The starting design was an antibody Fv, a heavy and a light variable domain, set against the YcgL domain-containing protein M911_01360 from Gammaproteobacteria.

Target: MQCYVYRSSRRQDTYVYLPAKDDFSNIPQALLNVFGTPEFALEFVLSPDRRLAREDPSQVLANLKNQGFHLQMPPENDRPA

Starting design: VH: QVQLVQSGAEVKKPGSSVKVSCKASGGSINRYLISWVRQAPGQGLEWMGWIFAGIGADNYAQKFQGRVIITADESSNTAYMELNSLKSEDTAVYYCAKSLYVKRPNGLIETTSAFDIWGQGTMVTVSS VL: DIVLTQTPLSLPVSLGDQASISCRSSQSVIDSDGDNSLHWYLQKPGQSPKLLIYKVSNRFSGVPDRFSGSGSGTDFTLKISRVEAEDLGVYFCSQMVNSSSGTFGAGTKLELK

The predicted pose of the binder on its target:
């Protein structure tokens, strides 16, 4: 499944994954307000066996299919100084 | 100003491995899409793969699948390319390169597939 | 893989000449934005490649306006309106559609007659 990843302009280490490029229509407006202007980072093919650093690829795929986005939050222990 | 500085030249024997480093300065490596590209003597450029450390995603050219491993270390702000089972045809200059970010006419910032910042290159010589 | 075929492979010129380099792709290089993901680099002897033109026709920052790019479909061209000594070297076209496997043309050596 082709996946499109955007970095938050307002929150460090915060990303959203989309199944279609620039289609933010399924993201709640309150979340978009906190996320800020999305910055397109990369696109790639996502599959259940693909390695990601912090996210479960099967969960990402499920969220893309079922709700049209996946939000990746920063880890609790990786706070900026 | 973003810069990419690579490790020094290496001489390797067939069947061994090499790991080339690419240290970023002027910005966090987590924000960049880093590709590795090689160039054999007198030949053209050959894309090997990329990493985006921000989400830990990587991708490899089919030719190198199973032989190349691209990684990144956030604490040292450094990307790595490891090529295994070296052969004489792997003799080349190995470059790391960062994808260009541009502002679209609508004001949004996006990554392009062009490479705007290149490391200086690392010569890897494979000989018996 | 998308094959990029550059012509000519060697282009002898005199300083002040107009130069034209062709790059043809074996299939579409249109990315997810609907843009042609076709780029041009110059590699001078002993140096890393340097970006000239991205997405067919956009000059990268600091690139002189004597460099221009054009093209449509699978047929792309880099032009130099007036060759200077600093323009000598090898020119590569490249593509990487949708973050899939990227490829480069074989290169065109721009050299003095």

All structures and outcomes here were computed rather than measured, with each shift in binding reflecting how a prediction model rated the interface. Residues are numbered sequentially along each chain, not by an antibody scheme.

The heavy chain made most of the contacts. In CDR-H2, heavy Trp50, Phe52, Ile55 and Ala57 covered a largely hydrophobic target patch formed by Val5, Tyr15, Tyr17, Ala41, Leu42 and Phe44. In CDR-H3, heavy Ile109 and Thr111 made backbone hydrogen bonds with the target strand at Phe40, while heavy Arg104 and Glu110 paired with target Asp22 and Lys21, respectively. Light Ser32 and Ser99 hydrogen-bonded to target Glu43.

The first variant, heavy p.Glu110Lys, was expected to hurt binding. The glutamate had formed a salt bridge with target Lys21 and rested against target Phe40. Lysine found no charged partner and only grazed the ring, and heavy Thr111 lost a hydrogen bond to the Phe40 backbone. In this setting, reversing the charge apparently gave up an ion pair for nothing, so the starting design remained the current lead.

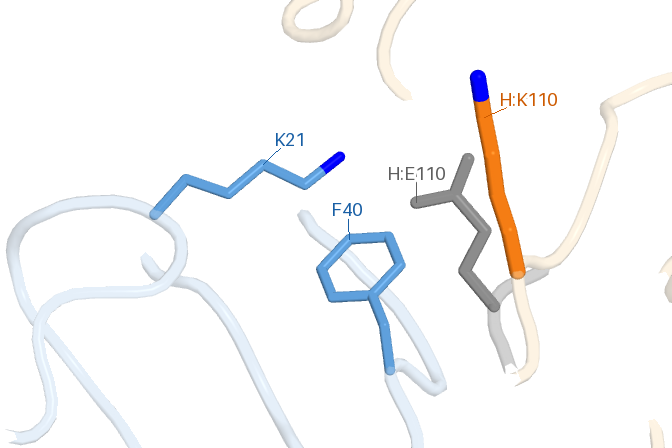
Heavy p.Glu110Lys beside target Lys21 and Phe40, with the old side chain in gray, the new one in orange and target residues in blue. Dashes in these pictures mark polar contacts in a single prediction; the text follows the consensus of the predictions, so the two can differ.

Heavy p.Ala57Asp was expected to hurt badly. Aspartate gained a salt bridge with target Arg50 but gave up alanine's packing on target Phe44. Heavy Trp50 also lost contact with Phe44, and heavy Asn59 lost its hydrogen bond to Arg50. A carboxylate is costly to strip of water, and it probably suited this hydrophobic edge poorly.

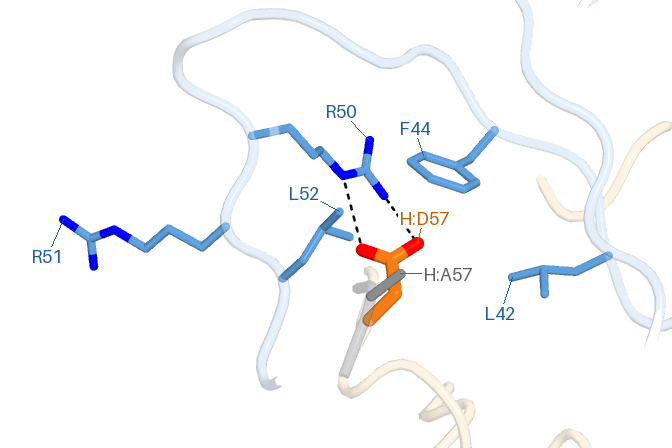
Heavy p.Ala57Asp with target Leu42, Phe44, Arg50, Arg51 and Leu52.

With heavy p.Phe52Trp, the change was expected to hurt considerably. Tryptophan lay against the same target residues as phenylalanine: Tyr15, Ala41 and Leu42. Elsewhere, CDR-H3 picked up some packing, heavy Asn59 lost its bond to target Arg50, and heavy Glu74 came near the like-charged target Asp13. The larger ring may have shifted the fit, though the contacts gave no clear cause.

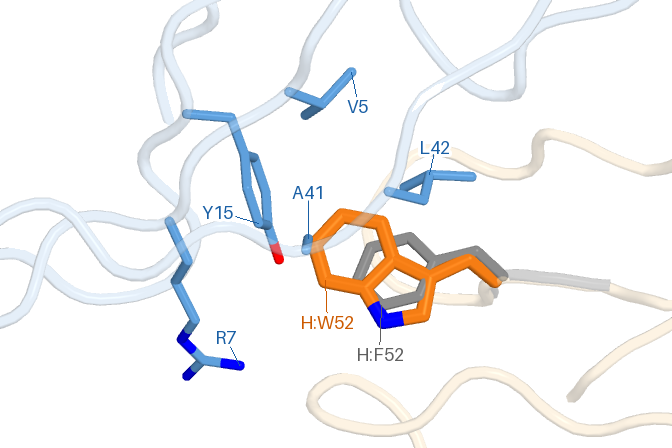
Heavy p.Phe52Trp with target Val5, Arg7, Tyr15, Ala41 and Leu42.

Heavy p.Leu33Pro, in CDR-H1, was expected to help. Leucine had only brushed target Leu42, and proline was just as lightly engaged with target Ala41 and Leu42. The gains lay nearby: heavy Asn30 formed hydrogen bonds with target Asp13 and Tyr15, and the heavy Gly54 backbone formed one with target Gln72. Proline restricts the backbone and may have settled the loops into a better arrangement. The heavy Asn59 bond disappeared here too, suggesting that it was dispensable. This variant became the current lead.

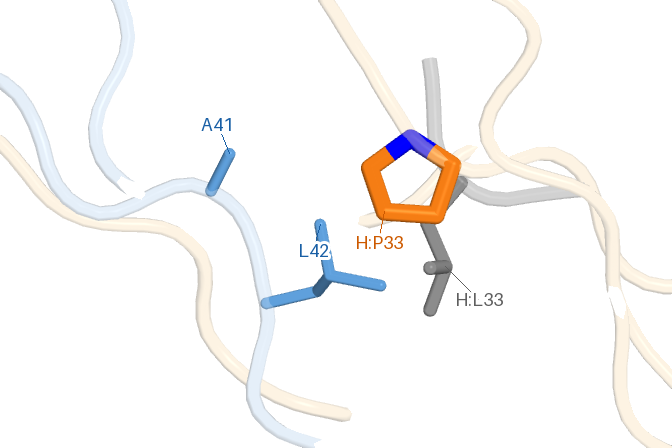
Heavy p.Leu33Pro with target Ala41 and Leu42.

Heavy p.Ile109Val was expected to make little difference. Both residues packed against target Glu39 and kept the backbone hydrogen bond with target Phe40, although heavy Ala57 slipped off target Phe44. Both are beta-branched and suit an extended backbone, which plausibly mattered more than one methyl group. The current lead kept isoleucine.

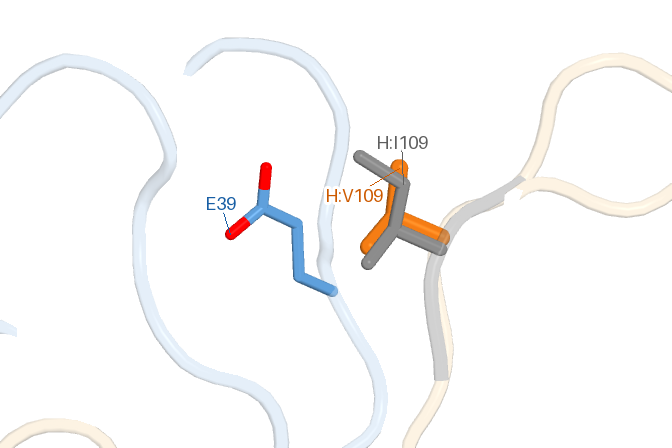
Heavy p.Ile109Val with target Glu39.

The change heavy p.Gly56Phe was expected to hurt severely. Glycine had made only glancing contact with target Arg51, Leu52 and Ala53. With phenylalanine, the complex could not be placed reliably, so no new contacts could be read. Glycine may have supplied a turn geometry or close clearance that a bulky residue could not.

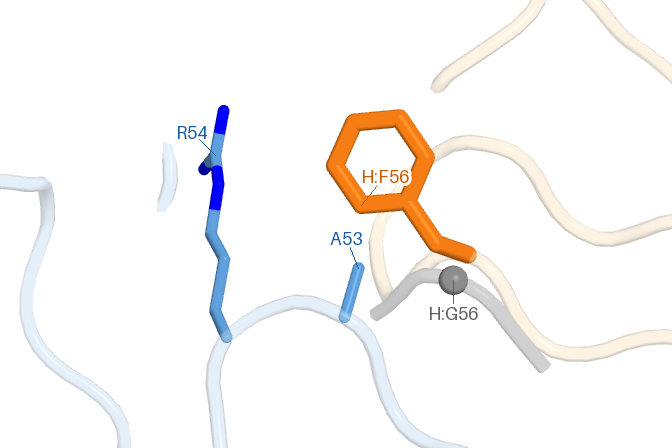
Heavy p.Gly56Phe with target Ala53 and Arg54.

Heavy p.Ala57Gln was also expected to hurt a great deal. Unlike aspartate, glutamine retained alanine's contact with target Phe44. It also packed against target Arg50 and Leu52 and hydrogen-bonded to Arg50 and the Arg51 backbone. Yet heavy Trp50 again lost Phe44. Both replacements were larger and more polar than alanine, and both may have disturbed the tryptophan's packing at a cost their new contacts could not repay.

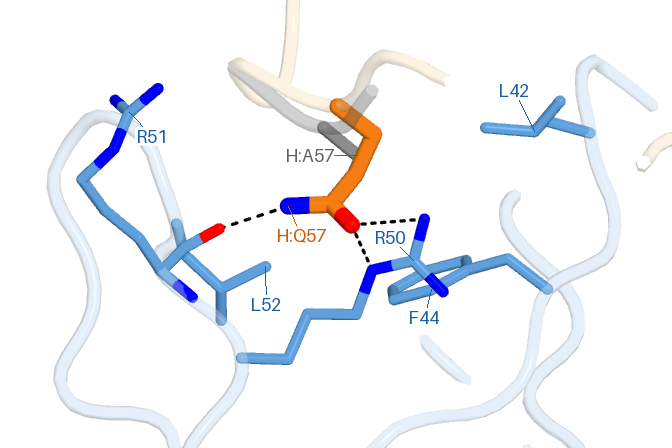
Heavy p.Ala57Gln with target Leu42, Phe44, Arg50, Arg51 and Leu52.

For heavy p.Ile55Leu, the swap of one isomer for another was expected to hurt sharply. Leucine preserved the packing on target Val5, Tyr15, Tyr17 and Phe44 and the backbone bond with target Ala53. Heavy Ala57 lost Phe44, but that had also happened in the neutral valine variant. The contacts therefore left the result unexplained, though the pocket may have been sensitive to where the side chain branched.

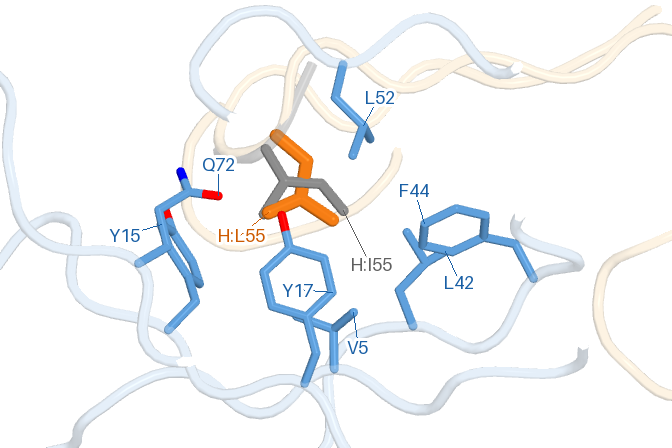
Heavy p.Ile55Leu with target Val5, Tyr15, Tyr17, Leu42, Phe44, Leu52 and Gln72.

Heavy p.Arg104His was expected to hurt. Arginine had formed a salt bridge with target Asp22, despite lying near target Lys21. Histidine, shorter and mostly uncharged, made no lasting contact, and heavy Glu110 now sat close to the like-charged Asp22. Leaving that target acid without a positive partner was the likely cost.

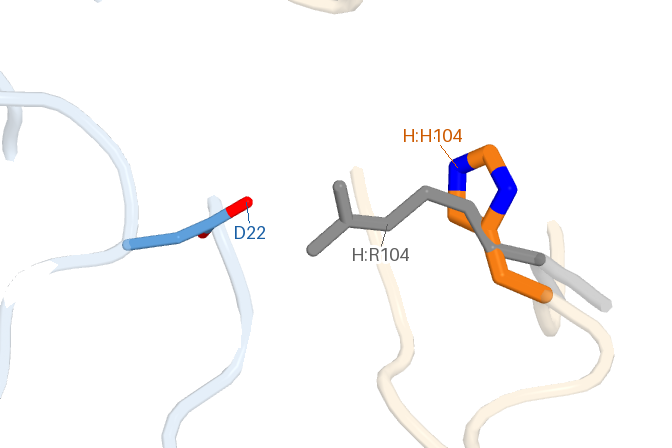
Heavy p.Arg104His with target Asp22.

In CDR-L1, light p.Ser32Thr was expected neither to help nor to hurt appreciably. Serine's hydrogen bond to target Glu43 gave way to threonine packing against target Lys21. A small hydroxyl residue seemed acceptable in either arrangement, and the current lead kept serine.

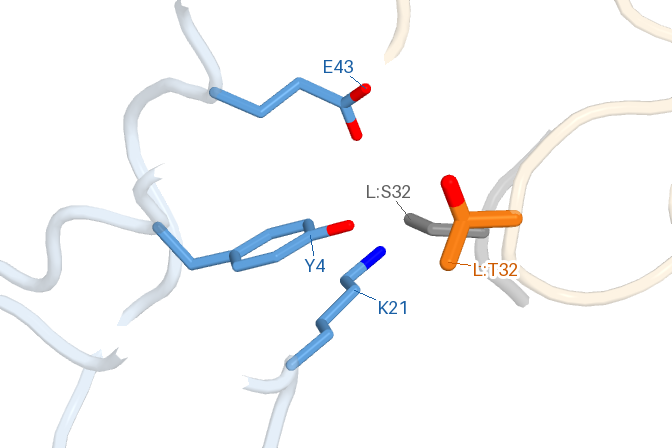
Light p.Ser32Thr with target Tyr4, Lys21 and Glu43.

Heavy p.Asp58Glu was expected to leave binding about the same. Both residues bonded to target Arg50 through their backbone. Glutamate also reached target Arg51 for a salt bridge, which aspartate had made in the starting design but not in the current lead, and heavy Arg31 gained a bond to the target Ser8 backbone. Ion pairs on flexible loops often contribute little, which may have applied here. The change was not kept.

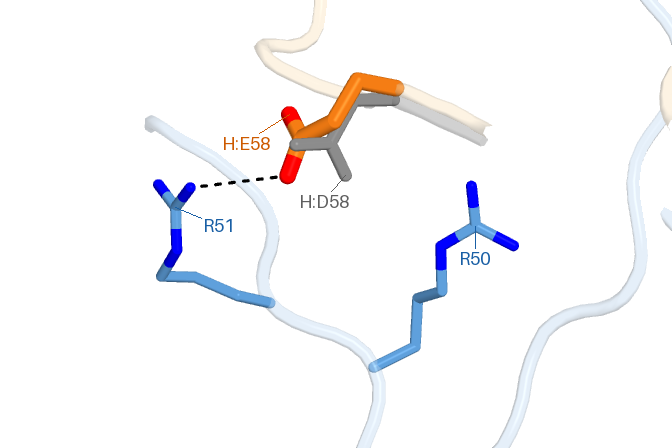
Heavy p.Asp58Glu with target Arg50 and Arg51.

Heavy p.Glu110Lys, now tried alongside heavy Pro33, was expected to help. The salt bridge to target Lys21 was again lost, leaving like charges close together. This time, however, lysine stayed packed on target Phe40 and paired with target Asp22, taking over from heavy Arg104. Heavy Tyr101 gained packing on target Ala41, and heavy Arg31 bonded to the target Ser8 backbone. The two backgrounds differed only at heavy position 33, so the proline presumably allowed a fit in which lysine was useful. This variant became the current lead.

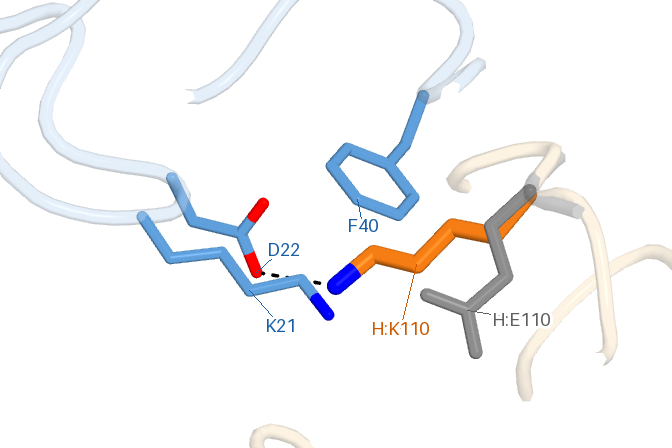
Heavy p.Glu110Lys with target Lys21, Asp22 and Phe40.

Light p.Ser32Lys was expected to hurt markedly. In the current lead, serine hydrogen-bonded to both target Lys21 and Glu43. Lysine formed a salt bridge with Glu43 and a hydrogen bond with target Tyr4, but the bond to Lys21 went, as did the bridge between heavy Lys110 and target Asp22. A long, positive side chain may have unsettled this cluster of charges.

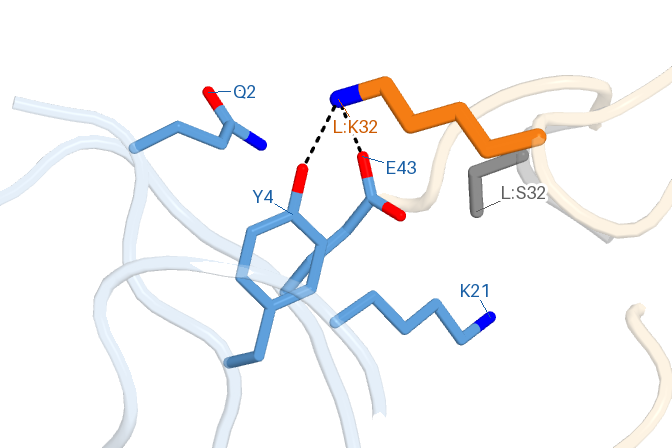
Light p.Ser32Lys with target Gln2, Tyr4, Lys21 and Glu43.

Light p.Ser32His was likewise expected to hurt greatly. Histidine packed against target Gln2, Tyr4 and Glu43 and hydrogen-bonded to the latter two, but lacked serine's bond to target Lys21. Heavy Thr111 gained packing on target Phe40 while losing its bond to the target Ala41 backbone. With threonine tolerated and both larger residues penalized, size seemed a likelier problem than charge alone.

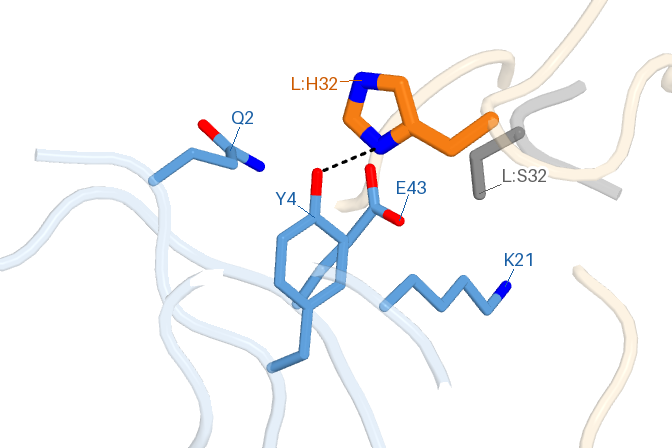
Light p.Ser32His with target Gln2, Tyr4, Lys21 and Glu43.

Heavy p.Tyr101Arg was expected to hurt. Tyrosine had hydrogen-bonded to target Arg7 and packed against it and target Ala41. Arginine exchanged all this for a salt bridge with target Glu39. Heavy Asn59 and Thr111 each regained a hydrogen bond, but heavy Arg31 lost its bonds to target Arg7 and Ser8. An aromatic ring was probably a better neighbor for Arg7 than another positive charge.

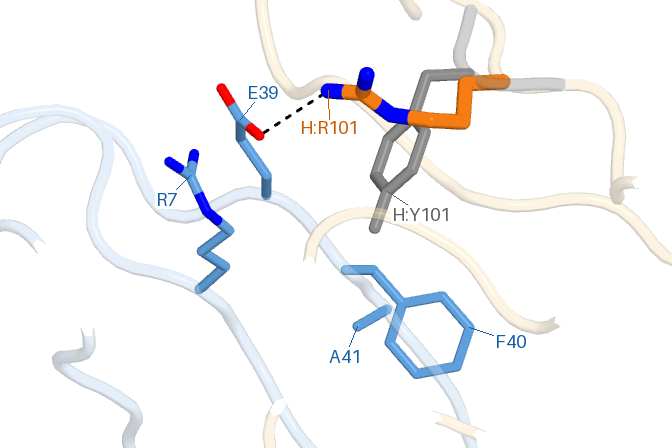
Heavy p.Tyr101Arg with target Arg7, Glu39, Phe40 and Ala41.

The best design overall carried heavy p.Leu33Pro/p.Glu110Lys. Its interface was predicted with confidence, and together the changes were expected to help binding greatly relative to the start.

Final design: VH: QVQLVQSGAEVKKPGSSVKVSCKASGGSINRYPISWVRQAPGQGLEWMGWIFAGIGADNYAQKFQGRVIITADESSNTAYMELNSLKSEDTAVYYCAKSLYVKRPNGLIKTTSAFDIWGQGTMVTVSS VL: DIVLTQTPLSLPVSLGDQASISCRSSQSVIDSDGDNSLHWYLQKPGQSPKLLIYKVSNRFSGVPDRFSGSGSGTDFTLKISRVEAEDLGVYFCSQMVNSSSGTFGAGTKLELK

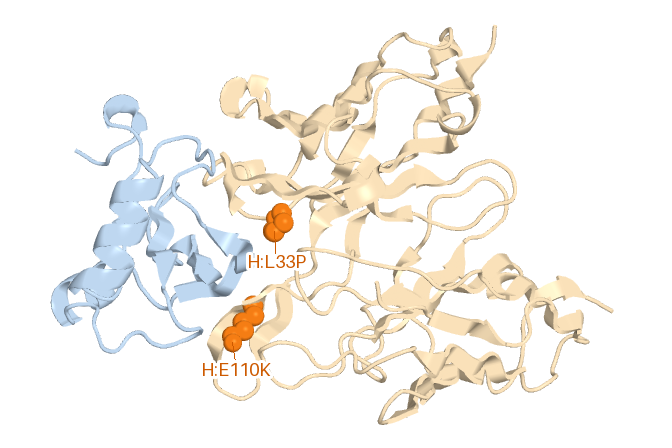
The whole final complex, with the target in pale blue, the binder in pale orange and the side chains that differ from the start as orange spheres.

The predictions favored a closely fitted CDR-H2 over the target's hydrophobic patch: heavy Trp50 and Phe52 as the aromatics, isoleucine at heavy 55, glycine at 56 and alanine at 57. Along the target strand at Phe40, they favored backbone pairing through heavy 109 and 111, with either isoleucine or valine at 109. Heavy Tyr101 suited target Arg7 and Ala41, and a small hydroxyl residue at light 32 suited the space by target Lys21 and Glu43. Target Asp22 appeared to want a positive partner, supplied by heavy Arg104 or, with proline at heavy 33, by lysine at heavy 110. The changes to avoid were added bulk or altered branching at heavy 52 and 55 to 57, large residues at light 32, and new salt bridges made at the expense of existing packing.